The target is 1,4-dihydroxy-2-naphthoyl-CoA hydrolase, an enzyme of menaquinone biosynthesis, from Actinomycetota.

Target sequence: MLRTAGTLVERMGIELVEAAPERLVATMPVAGNTQPYGLLHGGASVVLAETLGSVGAALHAGPDRVAVGVDVNATHHRAVREGTVTGTAEPLHLGRTTASYQVVVTDEAGRRVCTARITSQLRDAPPR

Starting nanobody, numbered sequentially along the chain: QVKLEESGGGLVQAGRSLRLSCAASEHDSYFFESGWFRQAPGKERESVAVIDSNGGKTSYADSVKGRFTISRDNAKKTLYLQMNSLKPEDTAVYYCAASFPFFRNPLSWGQGTQVTVSS

Structure prediction before any mutation:
């Protein structure tokens, strides 16, 4: 609603569907996020996963801390040519100083497209 | 998942006031940007007012500026819309919505509450 133009989330058409520390879901169109042969770019799946991991870590950290991404790992299993992919994030670890999420990206048939692990470090927010 | 429920709608004479409320179900609702939207018969849903997570920044549709005030009470997990100087053209179903900051789409919508303003 009150959003900043030019972000990757906006440019890539990422839409948040569910957001809680224990489960996050977002969608992303294949169109506009393809590699030269017309398939969903593997890096686009990574951006979707990083976004979900960051939102989850922020919700866990609370309003007075920030989450900073420190590690991304991803494995690509299947190509997708069209339609919409869905990222689903569930926590691996929600600690005081770190949060880690597994994100699974699926196609419209529910087939696994990408599996990712996102680790964030939690830090106090800077003074304003 | 944030669940939202509107209340306070009804039939009211032009020039009068109504206050809409929207109750949120989740403790972490303080993270979300929130807003009121409305849809009149045969028209597309339109944004009426938006407020950030801590209440410091607001935005209004031109058609309601100076008449409507959005506010929130994070301790009560409640969003409000004070609607003053109501006009027949304000007649619509009013929906509350919540989004995670910096996302274009609302994450959650209420079921809607009808506001009808008679001449």
């Amino acid at each position: 609603m009150l959003r900043t133009a030019g972000t990757l989330v906006e440019r890539m058409g990422i839409e948040l569907v569910e957001a809680a520390p224990e489960r996050l879901v977002a969608t992303m169109p294949v169109a506009g996020n393809t590699q030269p042969y017309g398939l969903l770019h593997g890096g686009a799946s990574v951006v979707l996963a990083e976004t979900l991991g960051s939102v989850g870590a922020a919700l866990h950290a609370g309003p007075d801390r920030v989450a900073v991404g420190v590690d991304v790992n991803a494995t690509h299993h299947r190509a997708v040519r069209e339609g919409t992919v869905t990222g689903t994030a569930e926590p691996l670890h929600l600690g005081r100083t770190t949060a880690s999420y597994q994100v699974v990206v699926t196609d419209e048939a529910g087939r696994r497209v990408c599996t990712a692990r996102i680790t964030s470090q939690l830090r106090d927010a800077p003074p304003r | 998942q944030v669940k939202l429920e509107e209340s306070g709608g009804g039939l009211v004479q032009a020039g009068r006031s109504l206050r809409l409320s929207c109750a949120a179900s989740e403790h972490d609702s303080y993270f979300f940007e929130s807003g009121w939207f409305r849809q009149a018969p045969g028209k597309e849903r339109e944004s009426v007012a938006v407020i950030d997570s801590n209440g410091g920044k607001t935005s209004y549709a031109d058609s309601v500026k100076g008449r409507f005030t959005i506010s929130r009470d994070n301790a009560k997990k409640t969003l409000y819309l004070q609607m003053n100087s109501l006009k027949p053209e304000d007649t619509a179903v009013y929906y509350c919505a919540a989004s995670f900051p910096f996302f274009r789409n609302p994450l959650s919508w209420g079921q809607g509450t009808q506001v009808t303003v008679s001449s």

All structures and binding effects reported here are computed predictions; none is a measurement.

The first mutant carries four changes to the starting nanobody, which serves as the current lead: Y30K, E33G, S53R and S99I. In CDR1, Tyr30 packs against the target's Pro63, and the side chain of Glu33 hydrogen-bonds to the backbone of the target's Leu2. Ser53 in CDR2 has no steady contact, while Ser99 in CDR3 lies against the target's Met1. Compared with the current lead, the mutant is predicted to have reduced affinity for the target, so the lead stays. The model gives no dependable placement for the new side chains. Gly33 has no side chain to replace the hydrogen bond of Glu33, which may contribute, but the four effects cannot be separated.

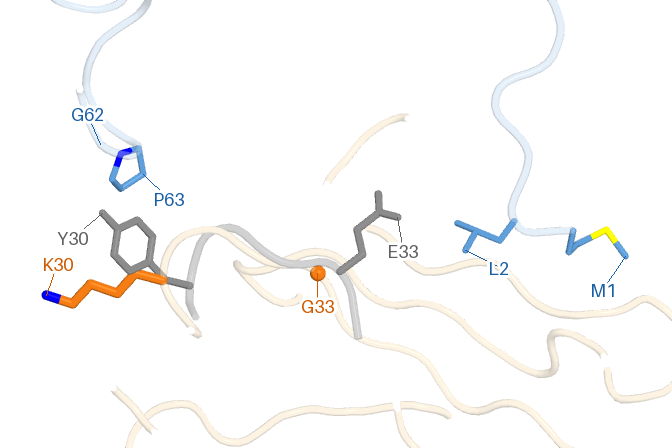
Close-up of Y30K and E33G, with the old side chains in gray, the new ones in orange and the target's Met1, Leu2, Gly62 and Pro63 in blue. Dashes in these pictures mark polar contacts in a single prediction; some don't hold up in repeat predictions, and the text doesn't count them.

The next mutant combines Y30F and G35V in CDR1, V50T in CDR2 and F102E in CDR3. Tyr30 packs against the target's Pro63, and Val50 against its Met1 and Leu2. Gly35 lightly touches Met1, and Phe102 grazes Leu2, Arg3 and Thr4. The effect of the four changes on binding is predicted to be strongly detrimental, and the current lead is kept. No reliable pose emerges, so new contacts cannot be described. Thr50 is more polar than valine and may suit Met1 and Leu2 less well, though nothing isolates its share.

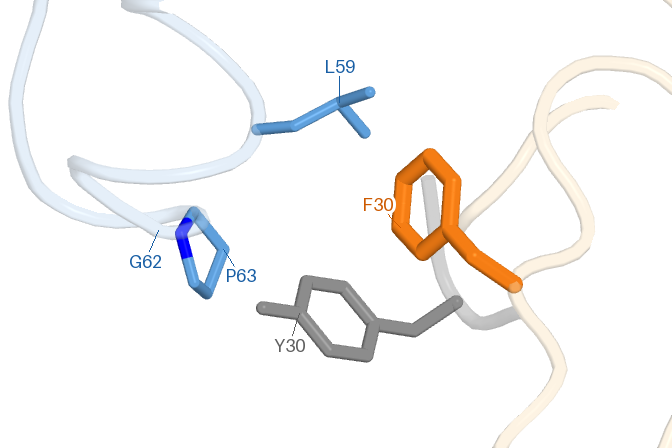
Close-up of Y30F, with the mutant laid onto the earlier design's pose, near the target's Leu59, Gly62 and Pro63.

S59I in CDR2 and F103Y in CDR3 are tested together. Ser59 makes only slight contact with the target's Leu2. Phe103 is more embedded: it packs on Val9, Leu16, Thr51 and Val55 of the target, and its backbone hydrogen-bonds with the backbone of Met1. Due to S59I and F103Y, the interaction is predicted to be severely undermined, and the lead does not change. The model offers no trustworthy view of either new residue. A likely factor is the hydroxyl of Tyr103, which adds polarity and size in largely hydrophobic surroundings.

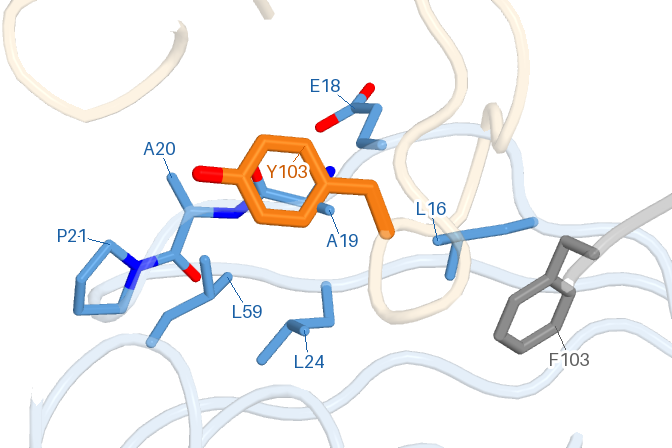
Close-up of F103Y, with the mutant laid onto the earlier design's pose, and the target's Leu16, Glu18, Ala19, Ala20, Pro21, Leu24 and Leu59 drawn.

Two CDR3 changes follow, F102V and N105S. Phe102 brushes the target's Leu2, Arg3 and Thr4, and the side chain of Asn105 hydrogen-bonds to the backbone of Leu16. Carrying F102V and N105S, the binder is predicted to bind far worse than the current lead, which is retained. The new contacts remain unresolved. Serine is shorter than asparagine and may fail to keep the hydrogen bond to Leu16, but the simultaneous change at 102 leaves this uncertain.

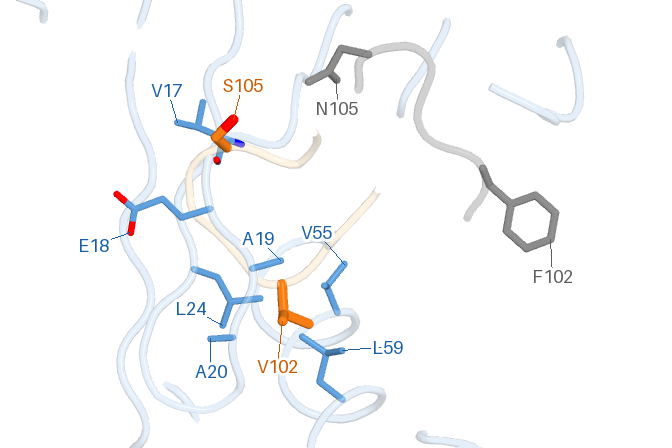
Close-up of F102V and N105S, with the mutant laid onto the earlier design's pose, and the target's Val17, Glu18, Ala19, Ala20, Leu24, Val55 and Leu59 drawn.

The following mutant pairs Y30E in CDR1 with R104Q in CDR3. Tyr30 packs on the target's Pro63. Arg104 forms a salt bridge with the target's Glu10 but also sits close to Arg3, which carries the same positive charge. Y30E and R104Q are predicted to leave the hold of the binder on the target tighter than in the current lead, and this mutant becomes the new lead. Glu30 still packs on Pro63, and the side chain of Gln104 hydrogen-bonds to the backbone of Leu2. Elsewhere, the binder's Phe31 gains contact with Pro63, and Ser99 gains a hydrogen bond to the backbone of Met1. Relief of the repulsion between Arg104 and Arg3 may outweigh the lost salt bridge.

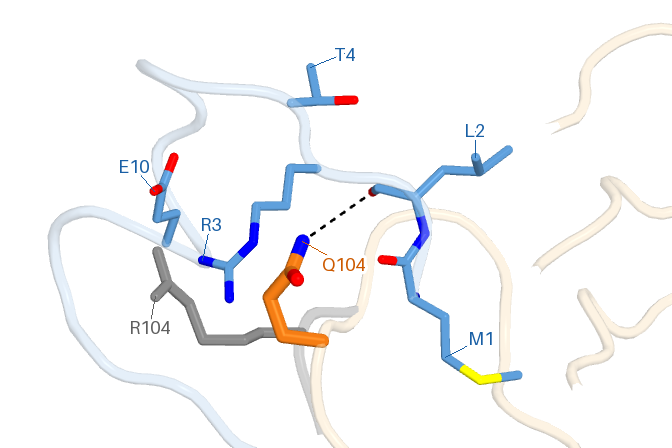
Close-up of R104Q, with the target's Met1, Leu2, Arg3, Thr4 and Glu10 drawn.

On this new lead, S59R in CDR2 is joined by F102G in CDR3. Ser59 makes slight contact with the target's Leu2, and Phe102 with its Thr4. Compared with the current lead, the mutant is predicted to have enhanced affinity for the target, and it takes over as lead. Arg59 lightly touches Met1 and Leu2, and Gly102 lightly touches Thr4 and Val9. The binder's Gln1 also gains a hydrogen bond to the backbone of the target's Ala19. These modest differences do not clearly explain the gain or show which change brings it.

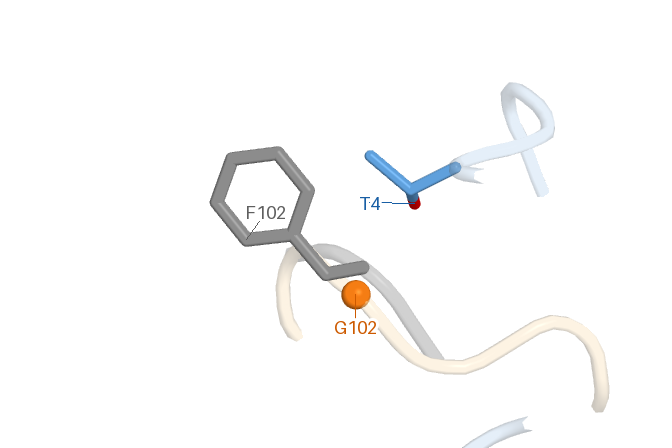
Close-up of F102G, with the target's Thr4 drawn.

E33L and R59S are introduced next. The side chain of Glu33 now hydrogen-bonds to the backbone of both Met1 and Leu2 of the target, and packs on Leu2; Arg59 touches the same two residues lightly. The effect of this pair on binding is predicted to be detrimental, and the lead stands. Leu33 makes no steady contact, although Ser59 packs on Leu2. The binder's Glu30 and Gln104 gain contacts with the target's Leu59 and Leu2, while Phe31 loses Ala58 and Gly62 and Phe37 loses Met1. The likeliest reason is that leucine's side chain cannot form the hydrogen bonds that Glu33 makes.

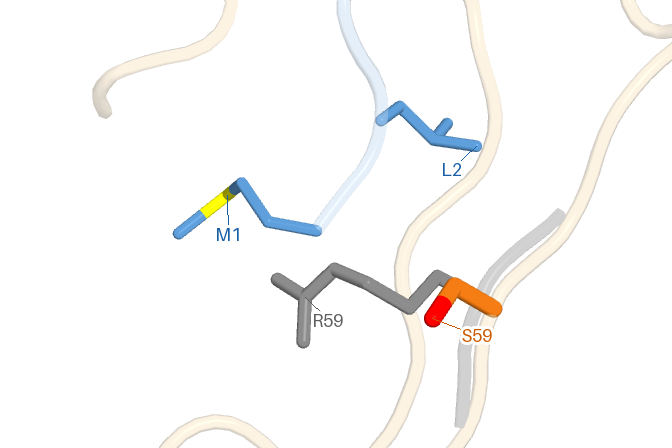
Close-up of R59S, with the old binder laid onto the new pose, and the target's Met1 and Leu2 drawn.

Another mutant carries G35R in CDR1 and N105H in CDR3. Gly35 lightly touches the target's Met1. Asn105 packs on Glu15, and its side chain hydrogen-bonds to the backbone of Leu16. Due to G35R and N105H, the interaction is predicted to be undermined, so the lead remains in place. Arg35 only grazes Leu2, and His105 only grazes Met1 and Glu15. Gln104 gains packing on the target's Arg3, but the binder's Glu33 loses its hydrogen bonds to Met1 and Leu2 and its packing on Leu2. The much larger side chain at position 35 may disturb nearby Glu33, while His105 also loses the bond to Leu16.

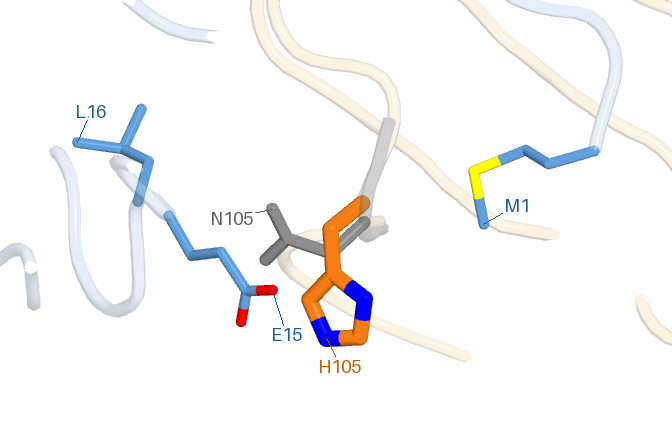
Close-up of N105H, with the target's Met1, Glu15 and Leu16 drawn.

I51A in CDR2 is then combined with G102P in CDR3. Ile51 has slight contact with the target's Leu2, and Gly102 with its Thr4 and Val9. Carrying I51A and G102P, the binder is predicted to bind far worse than the current lead, which is unchanged. The model does not settle on a credible arrangement. The light contacts of the old residues do not account for so large a loss; proline's stiffer backbone may be poorly tolerated at 102.

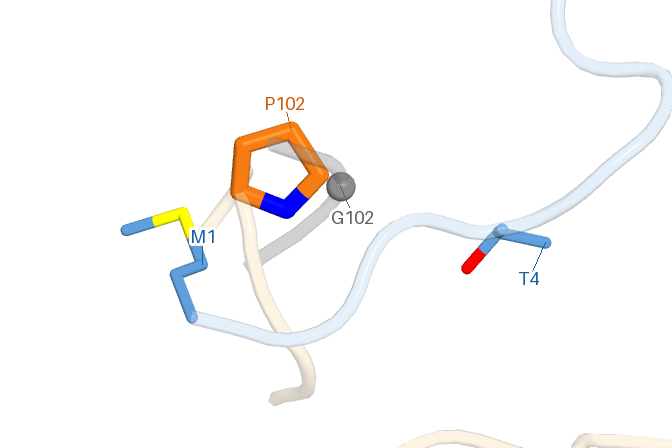
Close-up of G102P, with the target's Met1 and Thr4 drawn.

The next pair is E33Y and F103V. Glu33 holds the backbone of the target's Met1 and Leu2 through side-chain hydrogen bonds. Phe103 packs on Val9, Ile14, Leu16, Thr51 and Val55, with a backbone-to-backbone hydrogen bond to Met1. E33Y and F103V are predicted to leave the hold of the binder on the target far looser than in the current lead, which carries on. Neither new side chain can be placed with confidence. Valine is smaller than phenylalanine and probably fills the hydrophobic surroundings less fully, but Tyr33 may also contribute.

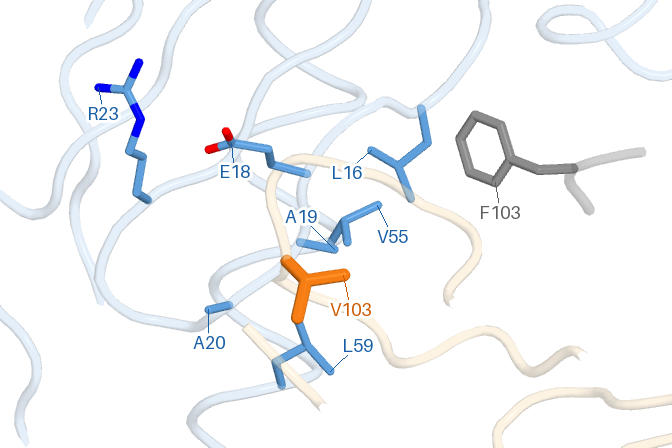
Close-up of F103V, with the mutant laid onto the earlier design's pose, and the target's Leu16, Glu18, Ala19, Ala20, Arg23, Val55 and Leu59 drawn.

F31Y in CDR1 and S99A in CDR3 are examined together. Phe31 packs on the target's Ala58, Leu59, Gly62 and Pro63. Ser99 packs on Met1, and its side chain hydrogen-bonds to that residue's backbone. Compared with the current lead, the mutant is predicted to preserve affinity for the target, and the lead is not replaced. Tyr31 keeps all four contacts of Phe31, while Ala99 keeps the packing on Met1 without the hydrogen bond. The retained packing probably explains the similar result, and the bond from Ser99 appears dispensable here.

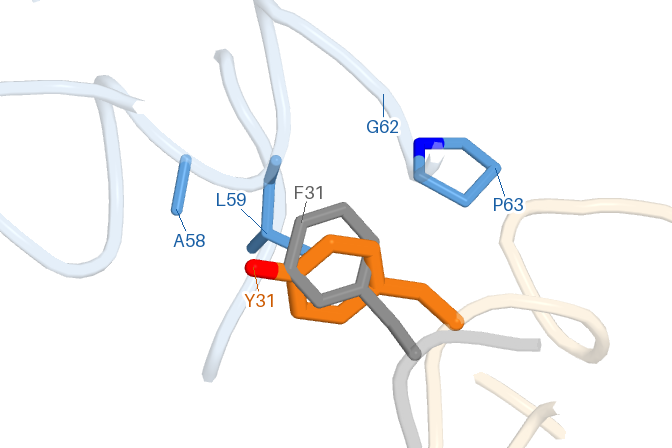
Close-up of F31Y, with the target's Ala58, Leu59, Gly62 and Pro63 drawn.

F103Y returns, this time with Q104G. Phe103 has the same packing and backbone hydrogen bond as before, and Gln104 lightly touches the target's Met1, Leu2, Arg3 and Thr4. The effect of F103Y and Q104G on binding is predicted to be strongly detrimental, leaving the lead as it is. No dependable contacts can be assigned to the new residues. The added hydroxyl of Tyr103 is again a plausible problem among hydrophobic neighbors, though Gly104 also removes a side chain.

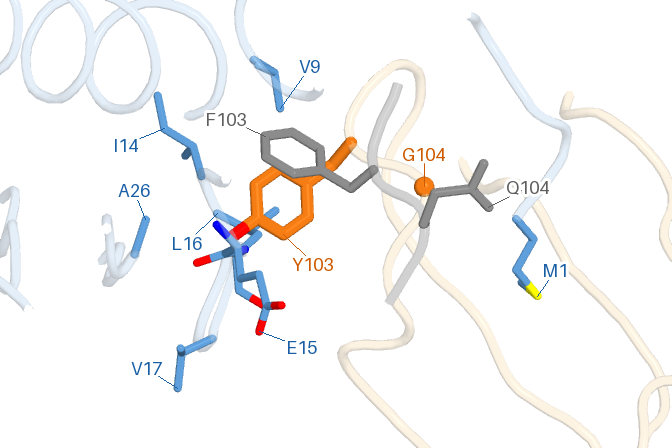
Close-up of F103Y and Q104G, with the mutant laid onto the earlier design's pose, and the target's Met1, Val9, Ile14, Glu15, Leu16, Val17 and Ala26 drawn.

F32L in CDR1 accompanies F103W in CDR3. Phe32 lightly touches the target's Leu59, and Phe103 holds its established place against Val9, Ile14, Leu16, Thr51 and Val55. Due to F32L and F103W, the interaction is predicted to be severely undermined, and the lead persists. Leu32 has no steady contact. Trp103 keeps every contact of Phe103 and adds Glu15, but the binder's Gln1 and Ser99 lose their hydrogen bonds to Ala19 and Met1, and Leu107 loses Val17. Tryptophan's greater size may strain the surrounding fit, since missing contacts at 103 itself cannot explain the loss.

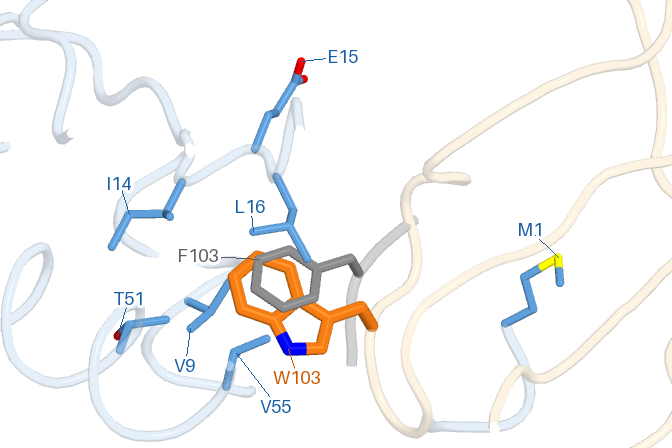
Close-up of F103W, with the target's Met1, Val9, Ile14, Glu15, Leu16, Thr51 and Val55 drawn.

Four CDR3 changes come together in the next mutant: F100V, F103Y, Q104G and L107V. Phe100 packs on the target's Leu16, Val55 and Leu59, and Leu107 on its Leu16, Val17, Glu18 and Ala19. Phe103 and Gln104 have the contacts already described. Carrying these changes, the binder is predicted to bind far worse than the current lead, which is kept. The whole pose shifts. Val100 loses Leu16, Tyr103 loses the backbone hydrogen bond to Met1, and Val107 has no steady contact; Gly104 gains a backbone-to-backbone hydrogen bond with Arg3. Glu33 also loses its hydrogen bonds. The smaller valines probably leave less hydrophobic contact, but no single change can be blamed.

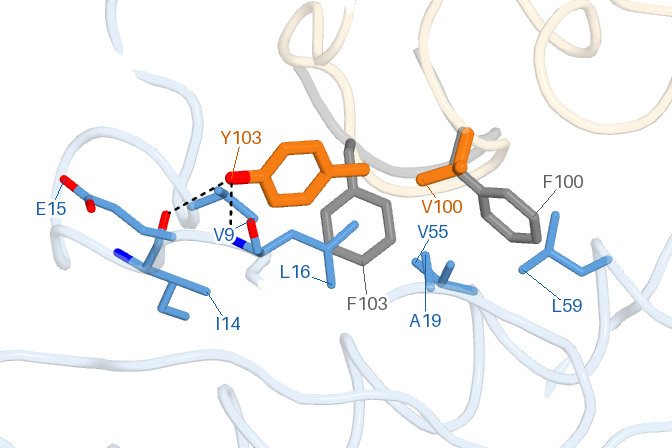
Close-up of F100V and F103Y, with the old binder laid onto the new pose, and the target's Val9, Ile14, Glu15, Leu16, Ala19, Val55 and Leu59 drawn.

D28F and F31M in CDR1, S53N in CDR2 and N105R in CDR3 form another set. Asp28 and Ser53 have no steady target contact. Phe31 packs on the target's Ala58, Leu59, Gly62 and Pro63, while Asn105 packs on Glu15 and hydrogen-bonds to the backbone of Leu16. The four changes are predicted to leave the hold of the binder on the target far tighter than in the current lead, and this mutant replaces it. Phe28 now packs on Ala20, Pro21 and Leu59, and Arg105 forms a salt bridge with Glu15. Met31 keeps all but Ala58, Asn53 remains without steady contact, and Gln1 gains packing on Glu18. The new hydrophobic contact and the pairing of opposite charges are the likely sources of the gain, though their shares are unknown.

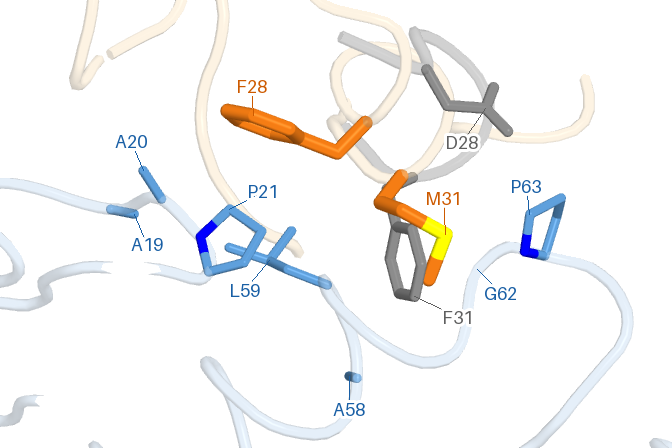
Close-up of D28F and F31M, with the target's Ala19, Ala20, Pro21, Ala58, Leu59, Gly62 and Pro63 drawn.

The new lead is next given E30P, M31F, G102N and Q104F. Glu30 packs on the target's Pro63, and Met31 on its Leu59, Gly62 and Pro63. Gly102 lightly touches Arg3 and Val9, and Gln104 lightly touches Met1 and Arg3. Compared with the current lead, the mutant is predicted to have greatly reduced affinity for the target, and the lead holds. The new side chains lack a reliable placement. Phe31 is also present in earlier leads, so the other three changes are more likely sources of the loss, but the contacts do not identify one.

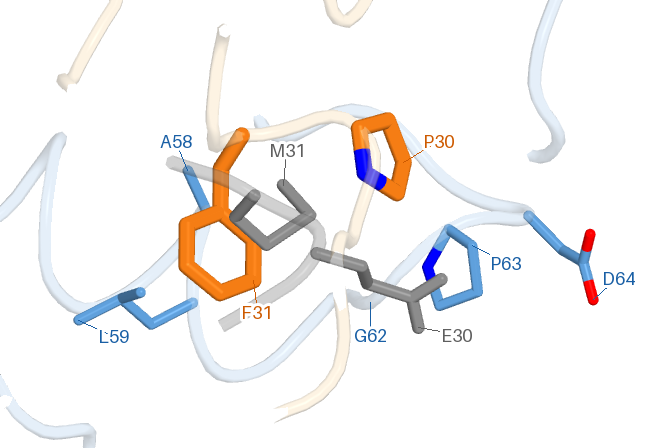
Close-up of E30P and M31F, with the target's Ala58, Leu59, Gly62, Pro63 and Asp64 drawn.

E33D is paired with F103I. Glu33 hydrogen-bonds through its side chain to the backbone of the target's Met1 and Leu2. Phe103 packs on Val9, Ile14 and Leu16 in this lead and shares a backbone-to-backbone hydrogen bond with Met1. The effect of E33D and F103I on binding is predicted to be strongly detrimental, and the lead is retained. Asp33 only grazes Met1 and Leu2. Ile103 keeps the backbone bond but packs on Leu16 alone, and Phe28 loses Leu59, while Gln104 gains a backbone-to-backbone hydrogen bond with Met1. Aspartate keeps the charge but is shorter, and isoleucine lacks the aromatic ring; both differences may matter.

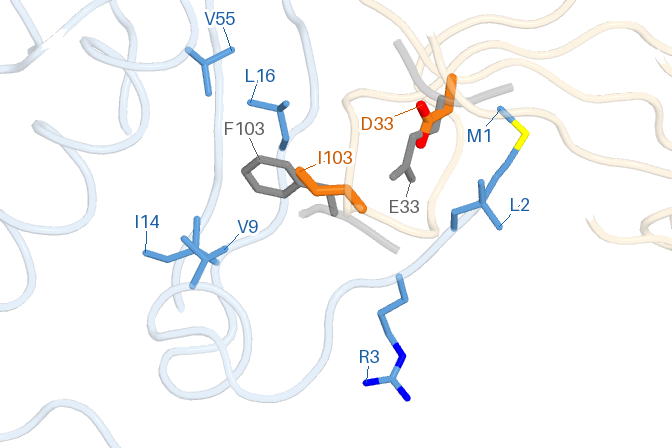
Close-up of E33D and F103I, with the target's Met1, Leu2, Arg3, Val9, Ile14, Leu16 and Val55 drawn.

P101D and L107F, both in CDR3, make up the next mutant. Pro101 has no steady target contact, whereas Leu107 packs on the target's Leu16, Val17, Glu18 and Ala19. Due to P101D and L107F, the interaction is predicted to be severely undermined, and the lead is not displaced. No credible new contacts are available. Phenylalanine is bulkier than leucine and may not fit the same space, but Asp101 also introduces a charge, so the cause stays open.

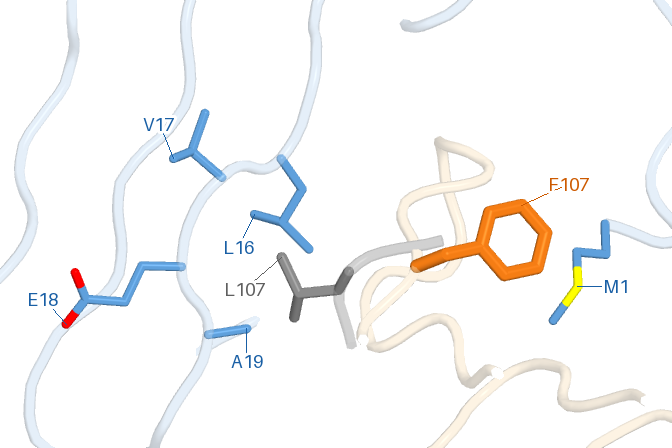
Close-up of L107F, with the mutant laid onto the earlier design's pose, and the target's Met1, Leu16, Val17, Glu18 and Ala19 drawn.

The best design overall is the mutant that introduces D28F, F31M, S53N and N105R, on top of the retained Y30E, R104Q, S59R and F102G. It is predicted to bind far better than the starting nanobody.

Final nanobody: QVKLEESGGGLVQAGRSLRLSCAASEHFSEMFESGWFRQAPGKERESVAVIDNNGGKTRYADSVKGRFTISRDNAKKTLYLQMNSLKPEDTAVYYCAASFPGFQRPLSWGQGTQVTVSS

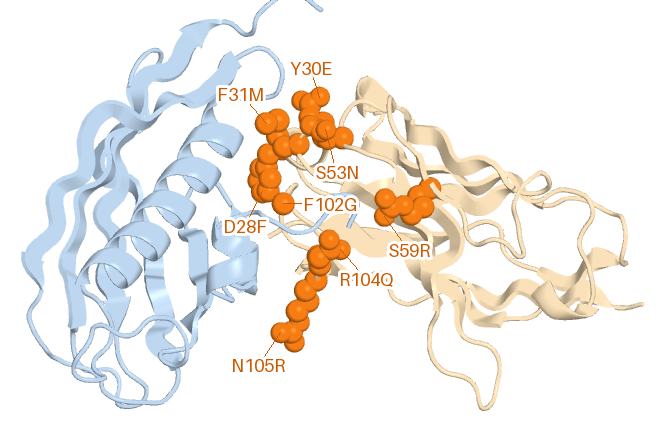
The whole final complex, with the target in pale blue, the binder in pale orange and the side chains that differ from the start shown as orange spheres.

For this target, the predictions favor a binder with a hydrophobic CDR3 core, flanked by a few well-placed polar and charged groups. Position 103 calls for phenylalanine against the target's Val9, Ile14 and Leu16. Tyrosine, valine, tryptophan and isoleucine all appear in far weaker mutants, although always alongside other changes. Leucine at 107 suits Leu16, Val17, Glu18 and Ala19; valine and phenylalanine there also occur only in poor combinations. Phe100 adds hydrophobic contact with Leu16, Val55 and Leu59 and is best kept.

Position 33 favors glutamate, whose side chain hydrogen-bonds to the backbone of Met1 and Leu2. Glycine, leucine, tyrosine and even the shorter aspartate all coincide with losses. At 105, arginine can pair with the target's Glu15; serine and histidine look less suitable. A positive charge is less welcome at 104, near the target's Arg3, where glutamine is the better-supported choice and glycine or phenylalanine comes with large losses.

In CDR1, phenylalanine at 28 offers useful hydrophobic contact with Ala20, Pro21 and Leu59. Position 31 is more forgiving, as phenylalanine, tyrosine and methionine all maintain contact with Leu59, Gly62 and Pro63. Glutamate works at 30, and glycine at 102, where valine, glutamate, proline and asparagine all accompany large losses. It also seems prudent to leave Gly35 small. Because every mutant carries more than one change, these preferences are inferences about positions, not isolated effects.